The target was a nucleotide-binding universal stress UspA family protein from Desulfobacterales.

Target sequence: MYKKIMVPLDGSQLAECVLPHVEAFIKGFNISDVLLVRGMEPVNPDFRTLDNTFDGEIIRQVQEGWREKEKQREASVKDYLEKVAEHFTQKTTTVHTKVLIGDVAENLADYADSNDIDLIIMATHGHSGITRWVMGSMAEKLFRSASVPVFMVRATEAKG

Starting minibinder sequence: MESKKEKRKKRNKELIKEFENAPDETIKLLAKLMLEDLEEYLEEQEELGSPNYEIYEIIKKRLS

Predicted starting complex, target first:
Amino acid sequence: MYKKIMVPLDGSQLAECVLPHVEAFIKGFNISDVLLVRGMEPVNPDFRTLDNTFDGEIIRQVQEGWREKEKQREASVKDYLEKVAEHFTQKTTTVHTKVLIGDVAENLADYADSNDIDLIIMATHGHSGITRWVMGSMAEKLFRSASVPVFMVRATEAKG
Amino acid sequence: MESKKEKRKKRNKELIKEFENAPDETIKLLAKLMLEDLEEYLEEQEELGSPNYEIYEIIKKRLS
């Protein structure tokens, strides 16, 4: 039925509020795979804002520096996802991590379709004192694009 | 697009049906997480196409 769950994370503590819900699904429904995903937008600096008197070699060196920073950013995000994965202890469930580059909501929906995901579990921000949820634009866009259930988790702030 | 939305609606019904037979421990765990949600939030989620409200109702019924 739903054997693969995708869990979008954004590196904030609010997004990680979803993990107790994921654990409940794993225990209750014999989930075989959990995919922890973080979307990242690419870094595309406009090098035309550099002084146009710079020669092509200087511009190439700046571009190479940005590519290296992007690789380091991806590695940092992957390390974050792997640390989150360590919270899952159910032996019958495999936890995967994935970094997606590009338009985040479209990539999440497309990735879910291409990888046989059965369910998306994600958090959104809620507004305390408001009589209705305020959905983030990513969540609304994901609901419009996804062909699988999207189970929403109310994000809560850390107890302080 | 509309085909994706129709697929999601059908799969929502399948997920909801699975909750009708979910283990009691799973129901109790999710109750702690979900039953403090305001019904206005659940109605808004249902309008977006989330199965949350129907799952919330199942959890309430099984714990009554």

All structures and binding outcomes described here were computational estimates, and none was measured.

The first round tested P51F in the binder's fourth helix, where Pro51 only grazed the target's Pro149 and Val150. The swap was predicted to diminish binding sharply, and the starting sequence remained the working design. Phe51 lay against the target's Leu119, Pro149 and Phe151, but the binder's Ser50 lost its hydrogen bond to the backbone of target Val150. Replacing a rigid proline with a bulky ring may have disturbed the local backbone, at a cost the added packing could not repay.

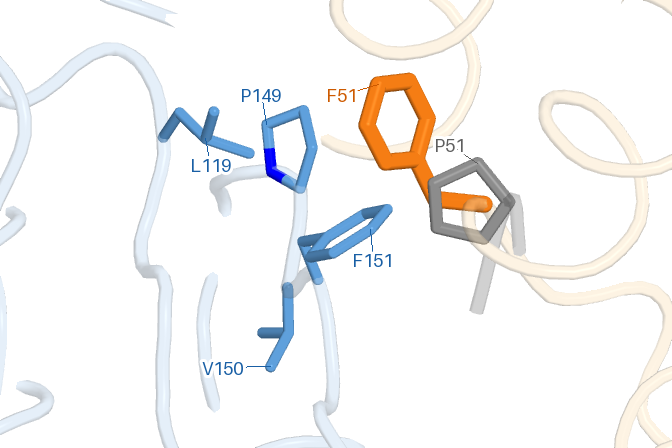
P51F beside target Leu119, Pro149, Val150 and Phe151, with the old side chain in gray, the new one in orange and the target's residues in blue. Each close-up shows one of several predicted models, with close polar atoms joined by dashes; only those that persist from model to model count as bonds in the text.

The next swap, E40H, replaced a glutamate in the third helix that had no lasting contact with the target. It proved far inferior by the score and was discarded. The variant could not be placed on the target with confidence. Glu40's contacts offered no explanation, although the loss of its charge or helix-favoring character may have mattered.

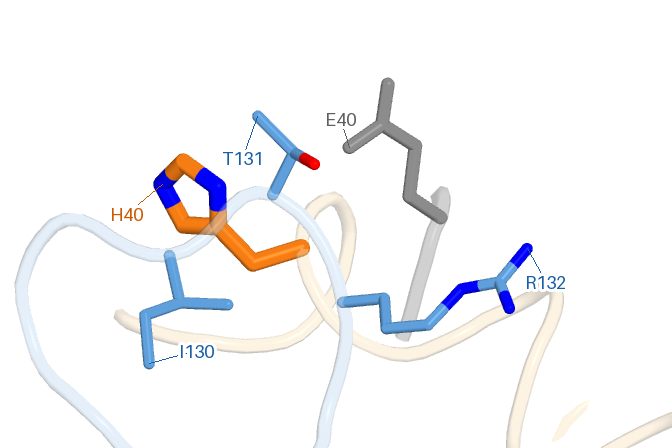
E40H superimposed on the working design's pose, near target Ile130, Thr131 and Arg132.

Y41M altered the adjacent position, where the binder's tyrosine rested against the target's Trp133 and Arg154. This swap was predicted to boost binding, and the variant became the working design. Met41 kept only the Arg154 contact, while the binder's Ser50 gained packing on target Met152 and gave up its hydrogen bond to the Val150 backbone. A slimmer, flexible side chain may have let this part of the binder settle more comfortably against the target's strand.

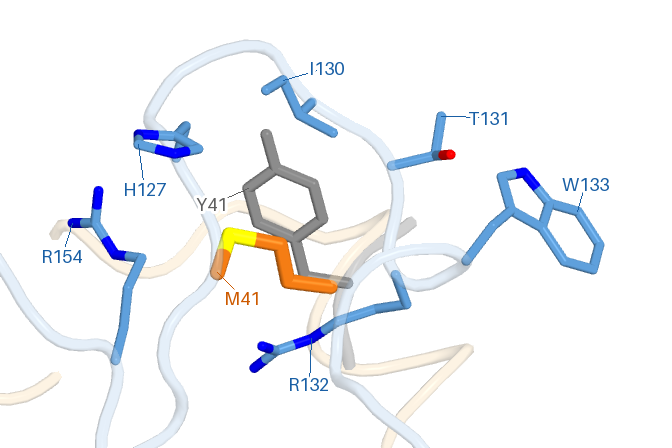
Y41M with target His127, Ile130, Thr131, Arg132, Trp133 and Arg154.

In the second helix, L29E put a negative charge in place of a leucine that packed on the target's Ala24. The score was essentially unchanged, so the leucine stayed. Glu29 made only marginal contact with Ala24, suggesting that this small hydrophobic contact contributed little.

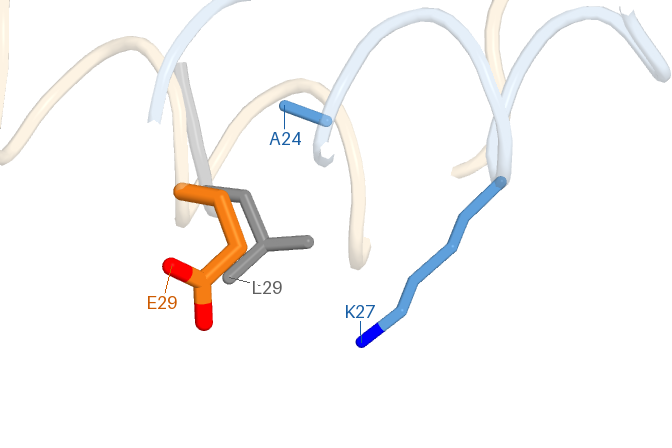
L29E next to target Ala24 and Lys27.

The fifth round, I55Q, concerned a fourth-helix isoleucine that lay against the target's Phe151. The swap was predicted to be very harmful and was dropped. Gln55 found no steady partner, and although the binder's Tyr56 gained a hydrogen bond to the backbone of target Met152, its Lys4 and Arg8 lost contacts with target Ser145 and Pro149, respectively. A polar amide was probably a poor substitute for a branched hydrocarbon as cover for the aromatic ring.

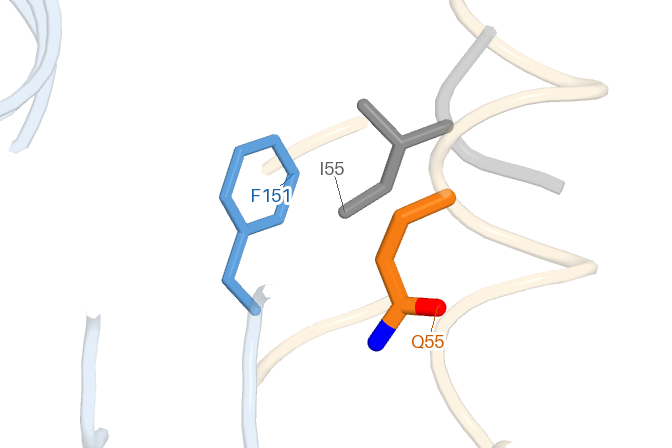
I55Q and target Phe151.

L30F enlarged a second-helix residue that, in the working design, packed on the target's Ala24. The variant was superior by the score and became the working design, now carrying Y41M/L30F. Phe30 retained Ala24 and also reached the target's Phe25 and Phe29. The binder's Thr26 gained contact with target Phe29 too, while its Pro23 left target Gly28. The larger ring probably filled out a hydrophobic cluster with the two phenylalanines of the target's helix.

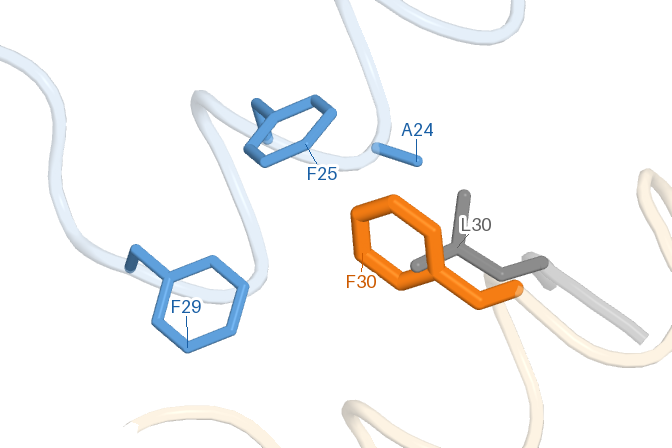
L30F among target Ala24, Phe25 and Phe29.

The same position was varied again with F30V, replacing the ring that spanned the target's Ala24, Phe25 and Phe29. Predicted binding fell steeply, and Phe30 was retained. Val30 reached only Ala24. New polar links, from the binder's Asp37 to target His21 and from its Glu40 to target Arg154, did not make up the difference. Taken together, leucine, phenylalanine and valine suggested that this site rewarded a side chain large enough to engage both target rings.

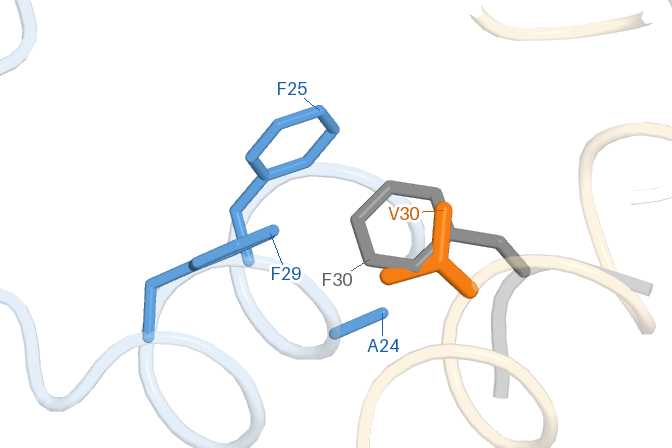
F30V with target Ala24, Phe25 and Phe29.

S50N changed the loop between the third and fourth helices, where the binder's serine nestled against the target's Phe143 and Met152. The result was inferior by the score and was not adopted. Asn50 packed on target Val150 instead, and the binder's Arg8 lost its hydrogen bond to the backbone of target Ala146, while its Glu18 lost a salt bridge to target Lys3. The larger amide may have fitted poorly in the serine's space and nudged the whole binder.

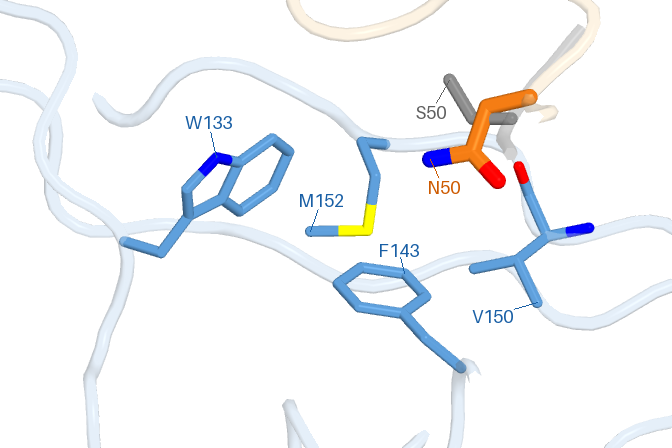
S50N near target Trp133, Phe143, Val150 and Met152.

In round nine, L15D replaced a first-helix leucine that just brushed the target's Phe25, Leu119 and Pro149. It was predicted to diminish binding greatly, leaving the working design as it was. No reliable binding pose emerged. Light as the leucine's contacts were, its surroundings were largely hydrophobic, and a carboxylate there would probably have been costly to bury or disruptive to the binder's own fold.

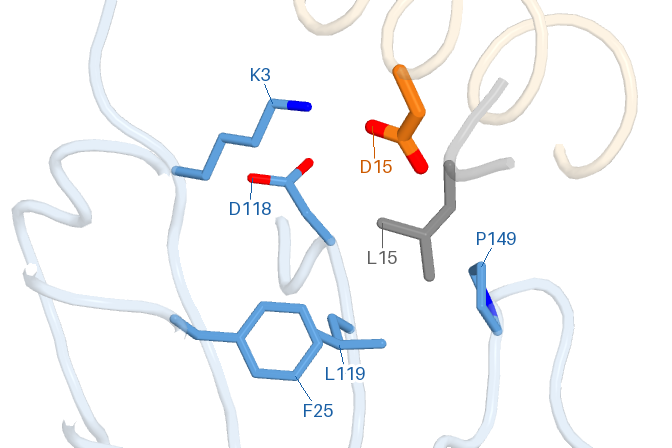
L15D overlaid on the working design's pose, with target Lys3, Phe25, Asp118, Leu119 and Pro149.

One helical turn further along, F19K exchanged a ring that packed on the target's Phe25 and Phe29 for a lysine. This variant was far inferior by the score and was set aside. It too lacked a dependable pose on the target. The likely cause was that the swap removed an aromatic partner from the cluster shared with the binder's Phe30 and brought a charge into it.

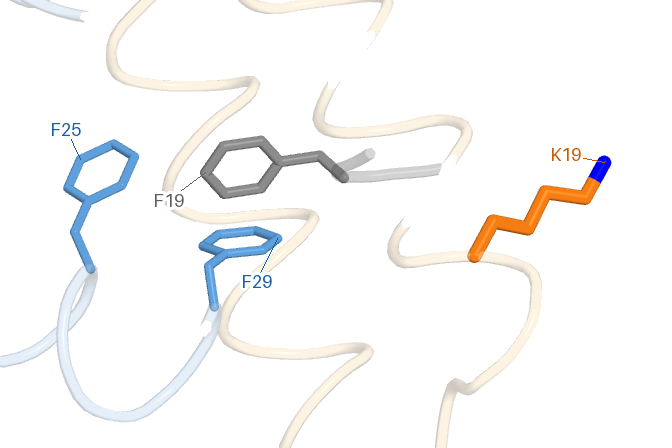
F19K overlaid on the working design's pose, beside target Phe25 and Phe29.

N52G removed the side chain of a fourth-helix asparagine that lay on the target's Phe151 and Met152 and hydrogen-bonded to the Met152 backbone. The predicted harm was severe, so Asn52 stayed. Gly52 held no lasting contact, and the return of the hydrogen bond between binder Ser50 and target Val150 did not compensate. The asparagine seemed to anchor the binder by satisfying a backbone group on the target's strand, and glycine may also have loosened the helix.

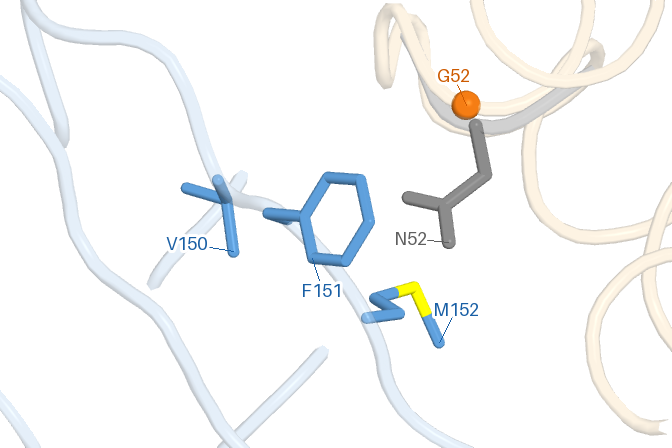
N52G alongside target Val150, Phe151 and Met152.

The twelfth round tested E18L in the first helix, where the glutamate formed a salt bridge with the target's Lys3 and touched its Phe29. The swap was predicted to be harmless but no help, and it was not kept. Leu18 packed on target Tyr2 and Phe29, and the binder's Arg11 and Leu15 also gained contacts with Tyr2. The added hydrophobic contact may have roughly balanced the lost charge pair.

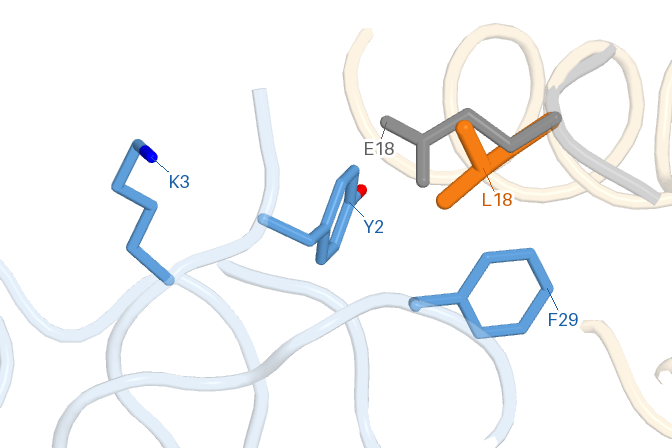
E18L with target Tyr2, Lys3 and Phe29.

L29M returned to the binder's Leu29 and its contact with the target's Ala24. Predicted binding hardly moved, and the working design stood. Met29 touched both Ala24 and Lys27 of the target, while the binder's Thr26 lost its hydrogen bond to the backbone of target Gly28. The extra reach apparently offered no net advantage at what seemed to be the rim of the interface.

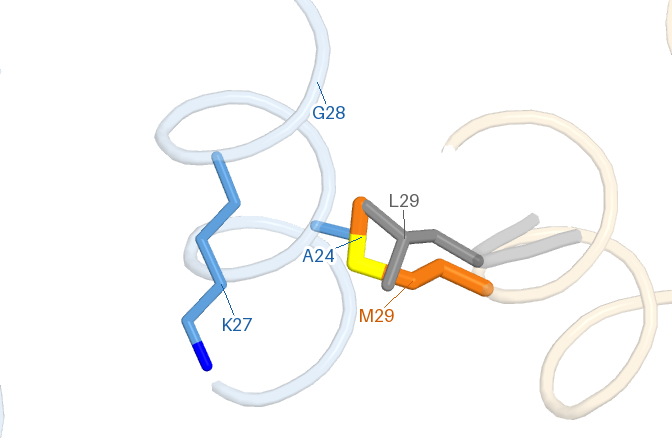
L29M near target Ala24, Lys27 and Gly28.

L29D then placed a short acidic side chain at that same position beside the target's Ala24. The variant was level with the working design by the score, and Leu29 again remained. Asp29 traded the Ala24 contact for a salt bridge to target Lys27, and the hydrogen bond from binder Thr26 to target Gly28 was again absent. With leucine, glutamate, methionine and aspartate faring alike, the position was probably exposed enough for water to accommodate a charge and weaken any salt bridge.

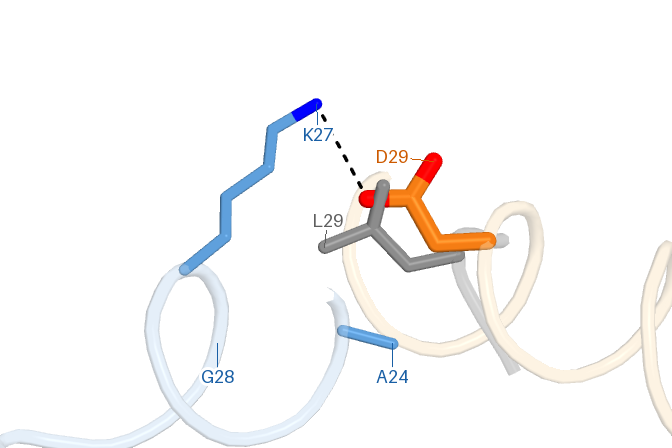
L29D beside target Ala24, Lys27 and Gly28.

In the third helix, Q45D replaced a glutamine that rested on the target's Met152. It was predicted to be neither helpful nor harmful and was not carried forward. Asp45 preserved that packing and added a salt bridge to target Arg154. Elsewhere, the binder's Arg11 and Leu15 gained contacts with target Tyr2, but its Glu18 lost the salt bridge to target Lys3. These changes may have offset one another.

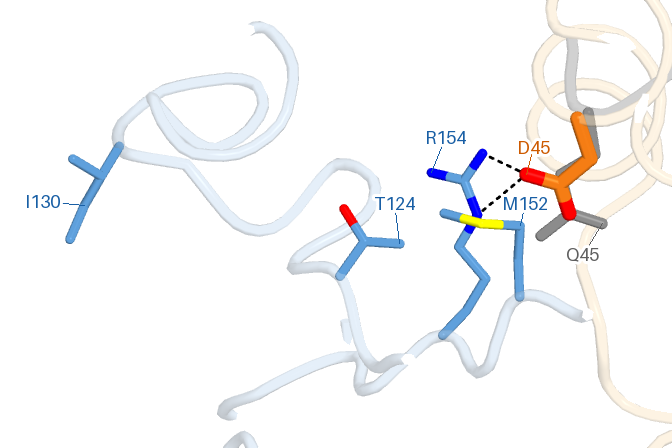
Q45D with target Thr124, Ile130, Met152 and Arg154.

L38D introduced an acid into the loop before the third helix, where the leucine scarcely met the target's Arg154. The score showed no real difference, so Leu38 was kept. Asp38 remained at the fringe of Arg154 and formed no salt bridge, which suggested that the position was too peripheral for the opposite charges to matter.

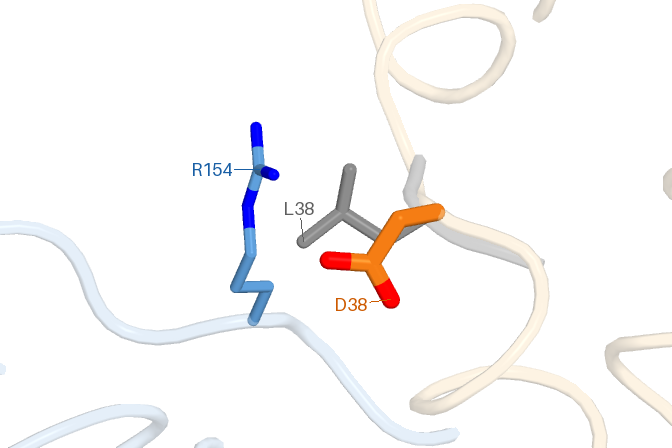
L38D and target Arg154.

T26V replaced a hydroxyl with a methyl group in the second helix, where the threonine packed on the target's Gly28 and Phe29 and hydrogen-bonded to the Gly28 backbone. The swap was predicted to leave binding about the same and was not adopted. Val26 kept both packing contacts without the hydrogen bond. Shape therefore appeared to count for more than polarity at this position.

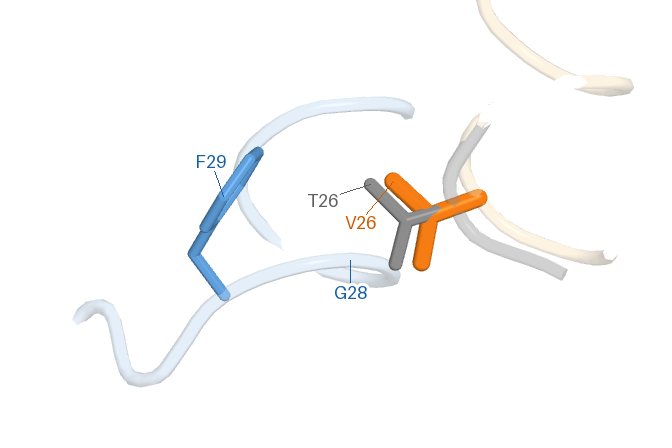
T26V against target Gly28 and Phe29.

The best design overall carried Y41M/L30F. It was far superior to the starting design by the score, and its interface was predicted with confidence.

Final sequence: MESKKEKRKKRNKELIKEFENAPDETIKLFAKLMLEDLEEMLEEQEELGSPNYEIYEIIKKRLS

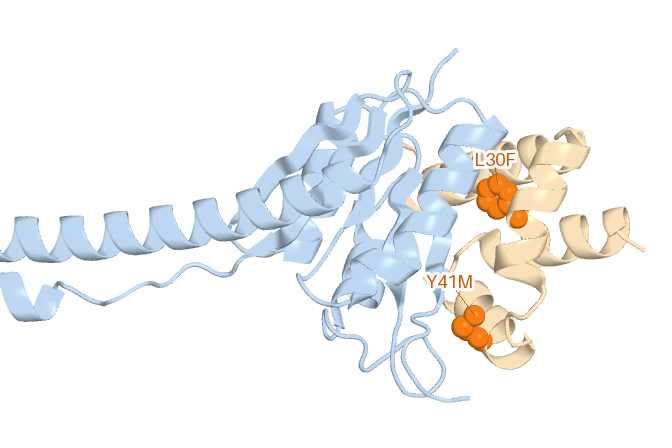
The final complex, with the target in pale blue, the binder in pale orange and the side chains that differ from the start as orange spheres.

Overall, the predictions favored a binder that gripped two regions of this target. At the helix bearing the target's Ala24, Phe25 and Phe29, they favored aromatic side chains at binder positions 19 and 30, with a hydrophobic residue nearby at 15. Along the strand from the target's Val150 to Arg154, they favored a hydrophobic Ile55 over Phe151, an Asn52 able to hydrogen-bond to the Met152 backbone, a small Ser50, and methionine over tyrosine at 41. The binder's Lys4, Lys7, Arg8 and Arg11 engaged the target around Asp118 and from Phe143 to Pro149, and its Leu33, Met34 and Leu48 added packing, but none of these was varied, so their importance remained untested.

Binder positions 18, 26, 29, 38 and 45 tolerated the swaps tried, and new salt bridges from 29 or 45 brought no predicted gain. The changes to avoid, on these predictions, were a charge at 15 or 19, a small side chain at 30, a polar one at 55, glycine at 52, added bulk at 50 or 51, and histidine in place of Glu40.